Designing a nanobody against a Deinococcus DUF3052 domain-containing protein

Target sequence: MHLKPELRIQVFGEPQPTPEEHITGNTTADPDAVVAHAHNQQELEALLPDLRGAIKKNTLIWLLYPKGNKAFHRDTIHTFMRTQGLQGTSMISVDKIWSAMRFKMLD

Starting nanobody, numbered sequentially along its chain: EVQLVESGGGLVQAGGSLGLSCSASGLVFFIFDMGWYRQAPGKQREFVARIDPDGNTNYADTVKGRFTISRDNAKNTVYLQMNSLKPEDTAVYYCSSSLDGYPEYWGQGTLVTVSS

Folding the sequences together gives this model.
Amino acid sequence: MHLKPELRIQVFGEPQPTPEEHITGNTTADPDAVVAHAHNQQELEALLPDLRGAIKKNTLIWLLYPKGNKAFHRDTIHTFMRTQGLQGTSMISVDKIWSAMRFKMLD
Amino acid sequence: EVQLVESGGGLVQAGGSLGLSCSASGLVFFIFDMGWYRQAPGKQREFVARIDPDGNTNYADTVKGRFTISRDNAKNTVYLQMNSLKPEDTAVYYCSSSLDGYPEYWGQGTLVTVSS
């Protein structure tokens, strides 16, 4: 009999996902996934140091961003995150308000 | 607490159609792969279909062309449309969610009976 490890999902920014049961133990430990919310470029830049401290090579990385912001959207986010060593790998619609982009670490 | 709740099971005649749904709560739904498995009496649970966050799908060979998996991230729901049903499709159908391709959470199951 093998016990499964609990999934650890660390959330950044607002709004935050409600279910805290996805996060077990210390939130500064190596999470299986990070999920970040940013309404604009300034918020994205503010969360990056903490996000970088949480991720490793295999960590799943998702950023939610609002639909309809002409100054902060898929292309601007992808271009900026690439300068930060993060390559966009997919983009999806979450709901009427939010889109999400998945990233992987370059190198 | 994560909950996956299946619905839509029932009795249907061979050649018929049936739609299953699975409502998820207590998880960040959109980052998970969602899937369906089934277990017939006396048999091991087997893979039926999977859909990833991007909408890419995979099916067991035995259901390709007849079953369609889909998801609605805004409703935290995954669906299985089953067409051209056969008696050998009779099973308890389970919804699953996984991160990194391994199932992590399971529903309680919904029974599908296909009569000839």

All structures and outcomes here are computed predictions, not laboratory measurements.

Q: Binder L27 grazes target H22, V28 grazes target H22 and V35, P53 rests on target W62, and D100 brushes target L60. Does L27I+V28L+P53M+D100S compromise binding?

A: Yes, predicted binding is far worse, so the starting nanobody remains the working design. No reliable pose emerges to show which substitution is responsible.

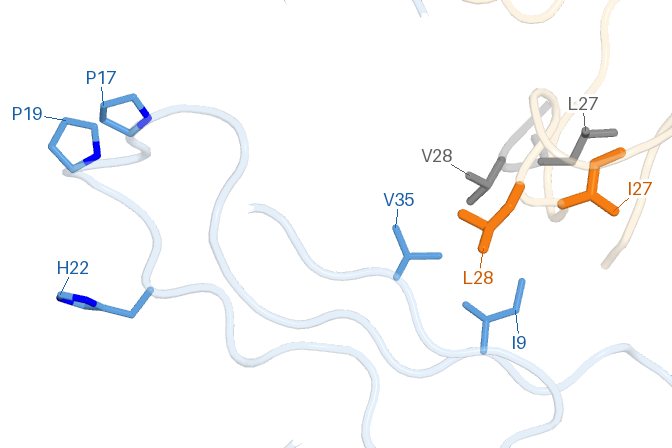
V28L and L27I near target H22 and V35, with old side chains gray, new ones orange and target residues blue. Each close-up shows one of several predicted models, with close polar atoms joined by dashes; a bond that most other predictions lack is treated as absent in the text.

Q: Binder F30 nestles among target W62, L64, I92, V94 and A100, F32 lies against target L7 and I9, and L27 and P53 sit as before. Would L27V+F30L+F32L+P53L bind more weakly or more strongly?

A: Much more weakly, by prediction, and the pose becomes uncertain. Leucines may cover these hydrophobic patches less fully than rings, though the other substitutions could also matter.

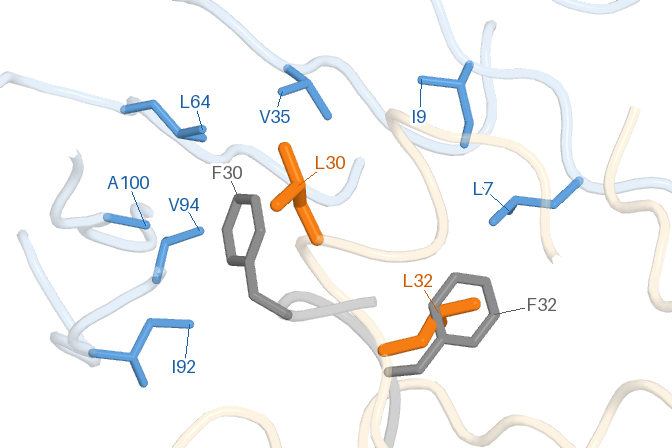
F30L and F32L with target L7, I9, L64, I92 and V94.

Q: Binder V28 grazes target H22 and V35, Y102 has no lasting contact, and E104 leans on target L7. Is V28I+Y102K+E104S a better or worse candidate to order?

A: Better: predicted binding improves, and this becomes the working design. I28 sits more firmly against target H22 and V35, S104 retains target L7, and K102 finds no stable partner. Isoleucine's extra carbon plausibly helps, but this step does not isolate it.

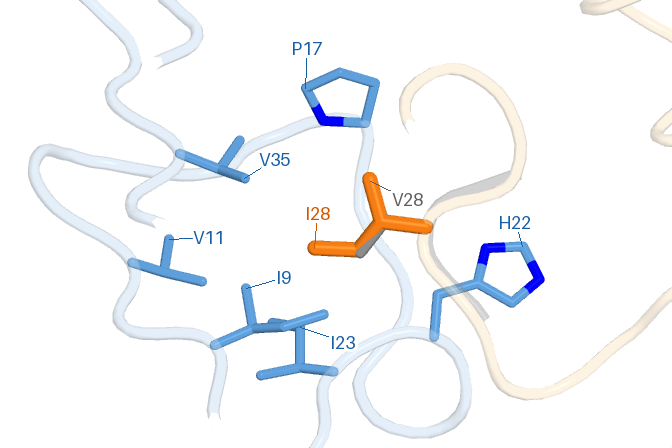
V28I among target I9, V11, H22 and V35.

Q: Binder L27 skims target E21 and H22, while F32 covers target L7 and I9. How would L27Y+F32M change the interaction?

A: It is expected to weaken it. Y27 makes no lasting contact, M32 keeps only target L7, and binder I28 loses target H22. A flexible methionine may support this loop less well than a ring.

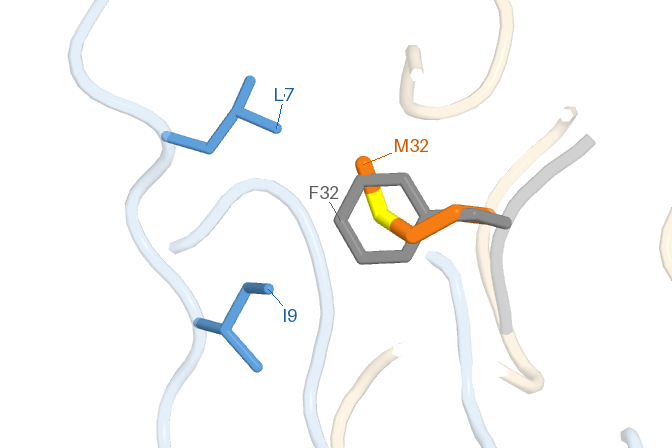
F32M beside target L7 and I9.

Q: Binder I28 meets target H22 and V35, F30 the patch around target L64, I31 target V35 and W62, and F32 target L7 and I9. After I28E+F30I+I31F+F32M, how well does the nanobody bind?

A: Far less well, the prediction suggests, with no dependable pose. Placing a charge near target V35 while reshaping the neighboring side chains probably spoils the hydrophobic fit.

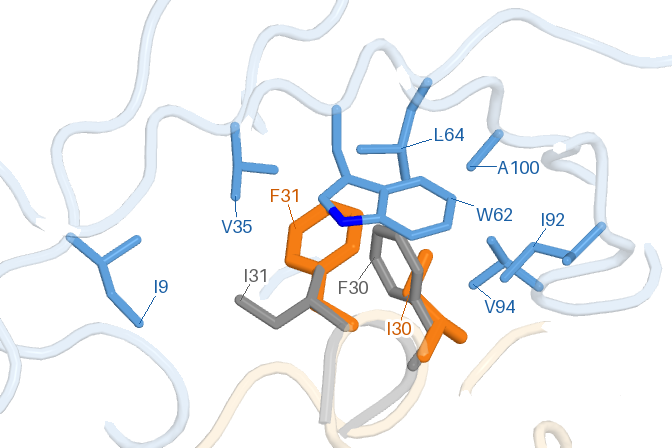
I31F and F30I, laid onto the earlier design's pose, with target V35, W62, L64 and I92.

Q: Binder G26 lightly touches target E21 and H22, and L99 rests against target L7 and L60. Does G26R+L99D compromise binding?

A: Yes, modelled binding drops. R26 makes a backbone hydrogen bond to target H22, but D99 loses target L60, and other contacts shift. Aspartate is probably a poor partner for the target's leucines.

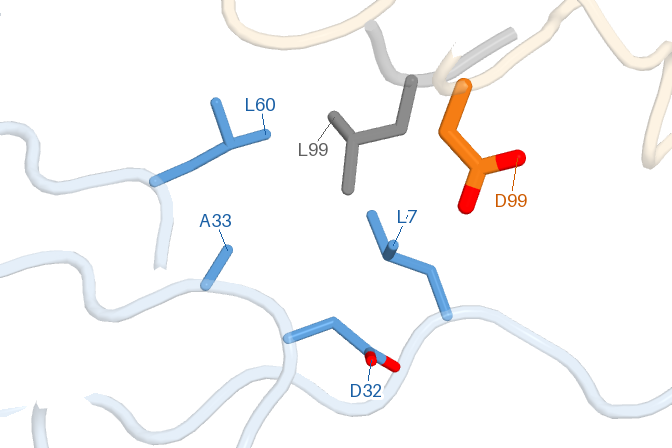
L99D with target L7, D32, A33 and L60.

Q: Binder F32 contacts target L7 and I9, and P53 contacts target W62. Would F32Y+P53V bind more weakly or more strongly?

A: More strongly, by prediction, making it the working design. Y32 keeps target L7 and trades target I9 for contact with target E21, including a hydrogen bond. V53 stays on target W62, while binder D54 gains a salt bridge to target R102. Tyrosine's hydroxyl and a backbone freed from proline may both contribute.

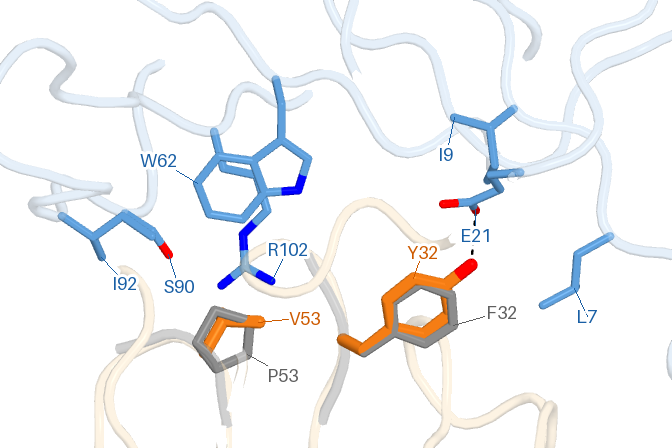
F32Y and P53V with target L7, E21, W62 and R102.

Q: Binder L99 reaches target L7, D32 and L60, and Y105 lies on target P5 and L7. Does L99V+Y105F bind better or worse than the working design?

A: Worse, as modelled. V99 keeps only target L7, perhaps because valine is too short, and F105 keeps only target P5. The hydrogen bond to target E21 and the salt bridge to target R102 also disappear.

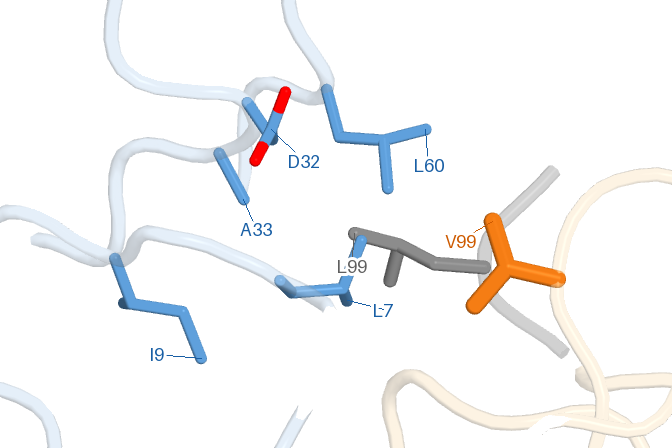
L99V near target L7, D32 and L60.

Q: Binder L27 brushes target T18 and E21, while Y32 touches target L7 and hydrogen-bonds to target E21. How would L27I+Y32N change the interaction?

A: It is predicted to weaken it greatly. Neither new residue holds a contact, and binder S104 and Y105 both leave target L7. Asparagine probably lacks the ring's reach and nonpolar surface.

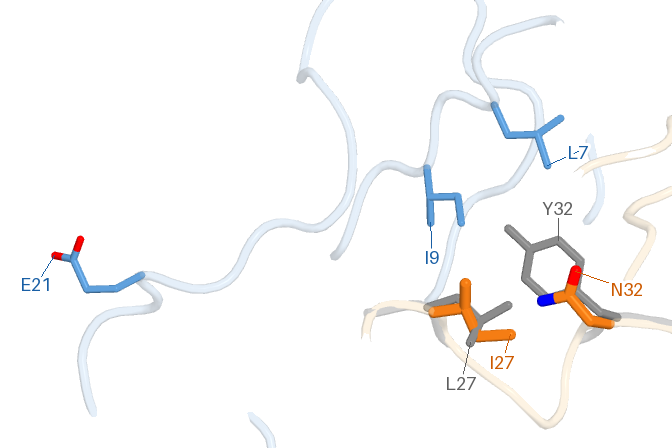
Y32N and L27I with target L7, I9 and E21.

Q: Binder Y32 spans target L7 and E21, and S104 also touches target L7. After Y32F+S104E, how well does the nanobody bind?

A: Less well, according to the prediction. Both residues still touch target L7, but the hydrogen bond to target E21 goes, as does a salt bridge that binder K102 now makes with target D32 in the working design. Those polar losses may explain the decline.

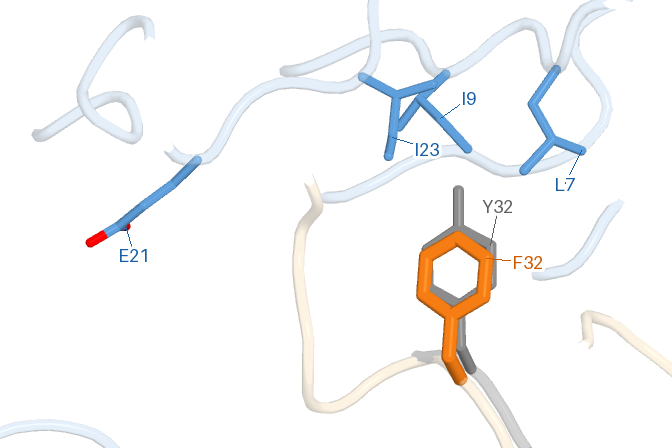
Y32F beside target L7, I9, E21 and I23.

Q: Binder F30 fills the patch around target L64, V53 touches target W62, D54 bonds to target S90 and R102, and P103 grazes target P5. Does F30Y+V53Y+D54W+P103S compromise binding?

A: Yes, predicted binding falls sharply. Y53 gains hydrogen bonds to target S90 and R102, but W54 merely rests on target S90, Y30 loses target W62 and A100, and S103 has no stable contact. A hydroxyl in the hydrophobic patch and the missing salt bridge are both plausible costs.

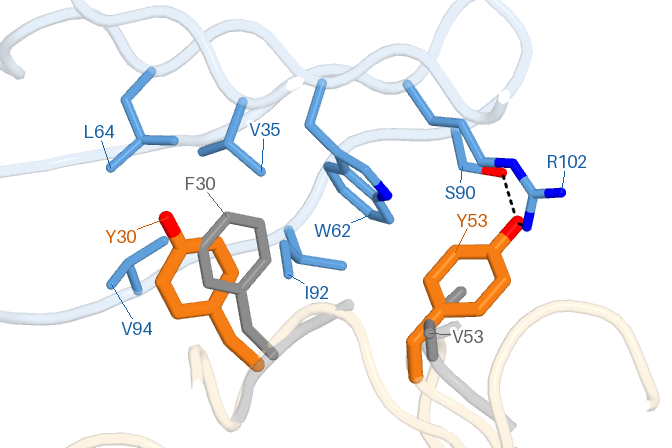
F30Y and V53Y with target W62, L64, S90, I92 and R102.

Q: Binder I28 contacts target P17 and V35, with a backbone hydrogen bond to target E21, and D100 touches target L60. Would I28P+D100H bind more weakly or more strongly?

A: Far more weakly, as computed. H100 retains target L60, but P28 touches only target I9, and binder Y32 loses its hydrogen bond. Proline restricts the backbone and has no amide hydrogen to donate, so it may distort the loop.

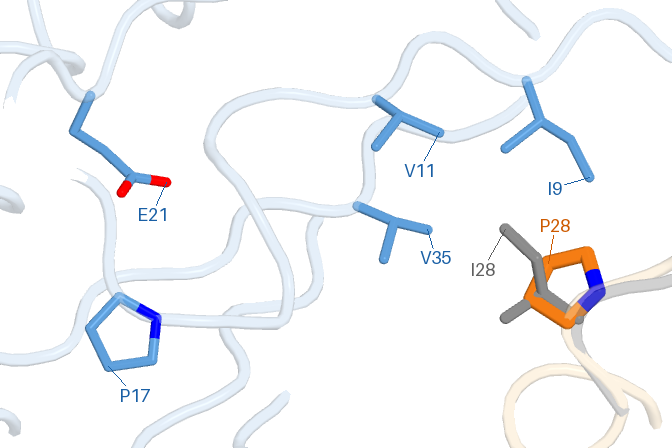
I28P among target I9, P17, E21 and V35.

Q: Binder I28 and Y32 both bond to target E21, V53 meets target W62, and S104 meets target L7. Is I28V+Y32F+V53P+S104E a better or worse candidate to order?

A: Much worse in predicted binding. Restoring these starting residues gives contacts with target L7, I9, V35 and W62, but removes the bonds to target E21 and the salt bridges to target R102 and D32. Only Y102K remains, which suggests it cannot account for the earlier gains alone.

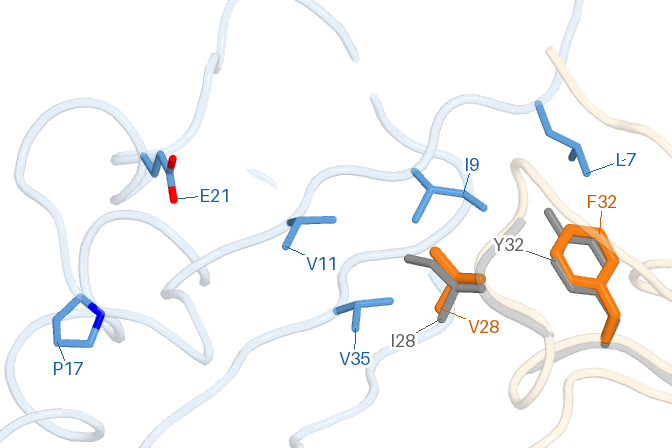
I28V and Y32F with target L7, I9, E21 and V35.

Q: Binder Y32 engages target L7 and E21, binder N58 and S98 have no regular partners, and P103 grazes target P5. How would Y32F+N58K+S98D+P103G change the interaction?

A: Little change is predicted, so the working design stays. F32 lies on target L7 and I9, G103 skims target L7, and K58 and D98 make no lasting contacts. Binder K102 exchanges its salt bridge for packing against target D32 and L60 and a hydrogen bond to the backbone of target N58, perhaps offsetting the lost hydroxyl.

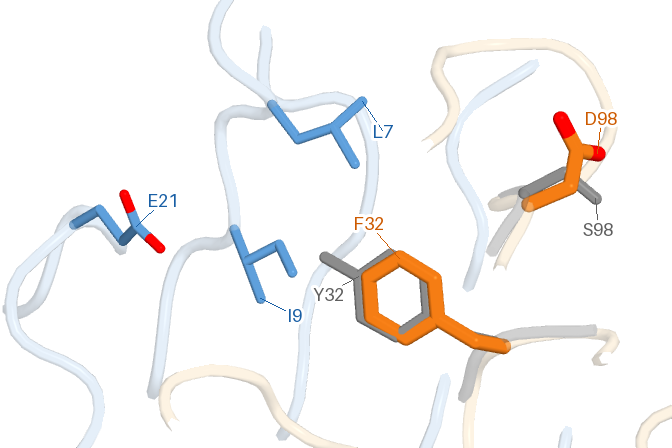
Y32F and S98D with target L7, I9 and E21.

Q: Binder I28 meets target P17, E21 and V35, S98 has no regular partner, D100 touches target L60, and P103 grazes target P5. After I28F+S98D+D100Q+P103G, how well does the nanobody bind?

A: Better, by prediction, and it becomes the working design. F28 spreads across target I9, V11, P19, H22 and V35, although binder I31 loses target V35 and S104 loses target L7. Q100 keeps target L60, while binder D98, K102 and G103 behave as in the previous step. The larger ring probably fills this mostly nonpolar patch better, though it is not tested alone.

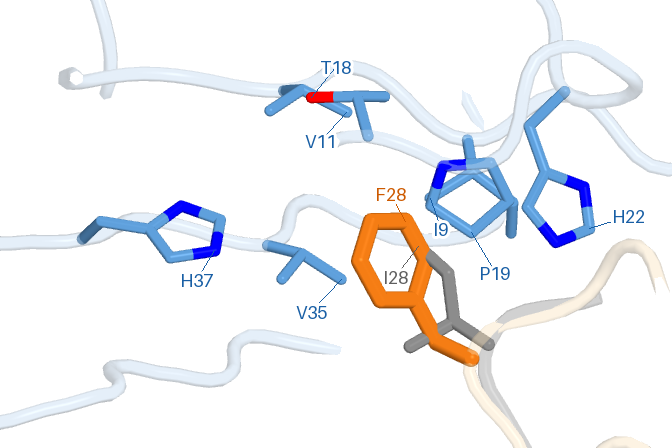
I28F among target I9, V11, P19, H22 and V35.

Q: Binder I31 now rests on target W62, Y32 and Y105 rest on target L7, and D54 hydrogen-bonds to target S90. Does I31Y+Y32W+D54H+Y105V compromise binding?

A: Yes, predicted binding is far worse, and no trustworthy pose remains. Bulkier residues at binder positions 31 and 32 may crowd the interface, but there are no contacts to confirm this.

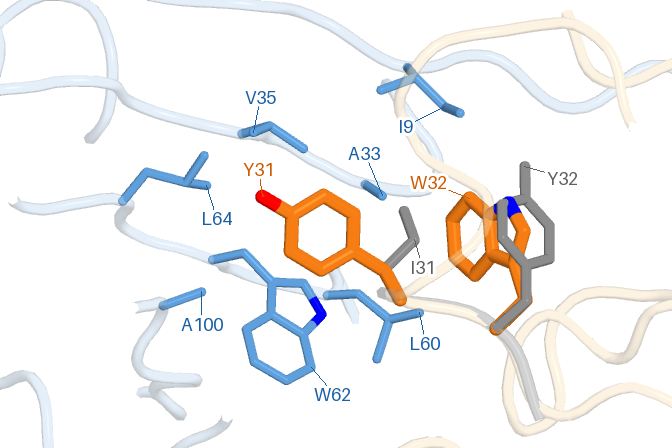
I31Y and Y32W with target I9, V35, L60 and W62.

The best design is V28F+F32Y+P53V+S98D+D100Q+Y102K+P103G+E104S relative to the start. It has a confidently modelled interface and is predicted to bind far better than the starting nanobody.

Final sequence: EVQLVESGGGLVQAGGSLGLSCSASGLFFFIYDMGWYRQAPGKQREFVARIDVDGNTNYADTVKGRFTISRDNAKNTVYLQMNSLKPEDTAVYYCSSDLQGKGSYWGQGTLVTVSS

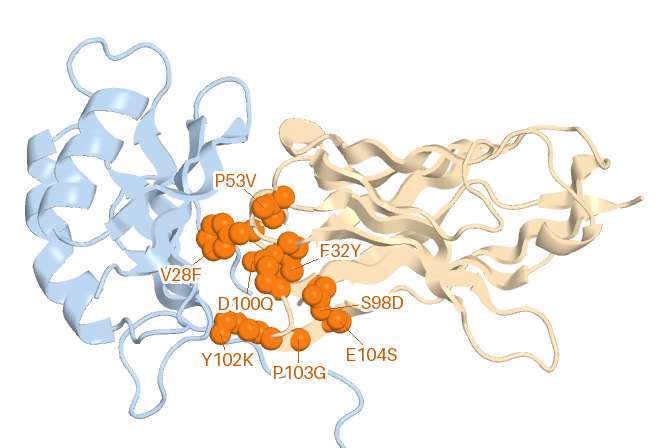
The final complex, with the target pale blue, the binder pale orange and side chains that differ from the start as orange spheres.

The predictions favor hydrophobic coverage of the target's strands: phenylalanine at binder position 28 against target I9, V11 and V35, binder F30 in the patch around target L64, and binder I31 and V53 on target W62. Around target L7 and L60, they favor binder L99 and rings at positions 32 and 105. Tyrosine appears preferable at 32, although its hydrogen bond to target E21 is not a steady feature of the final model.

Polar contacts complete the modelled interface: binder D54 bonds to target S90, while binder N73, A74 and K102 bond to the target backbone at S93, V94 and N58, respectively.

Because the substitutions come in groups, individual preferences remain inferences. With that caution, the predictions favor avoiding glutamate or proline at binder position 28, replacements for F30 or D54, aromatic bulk at 31, nonaromatic residues or tryptophan at 32, and shorter or acidic side chains at 99.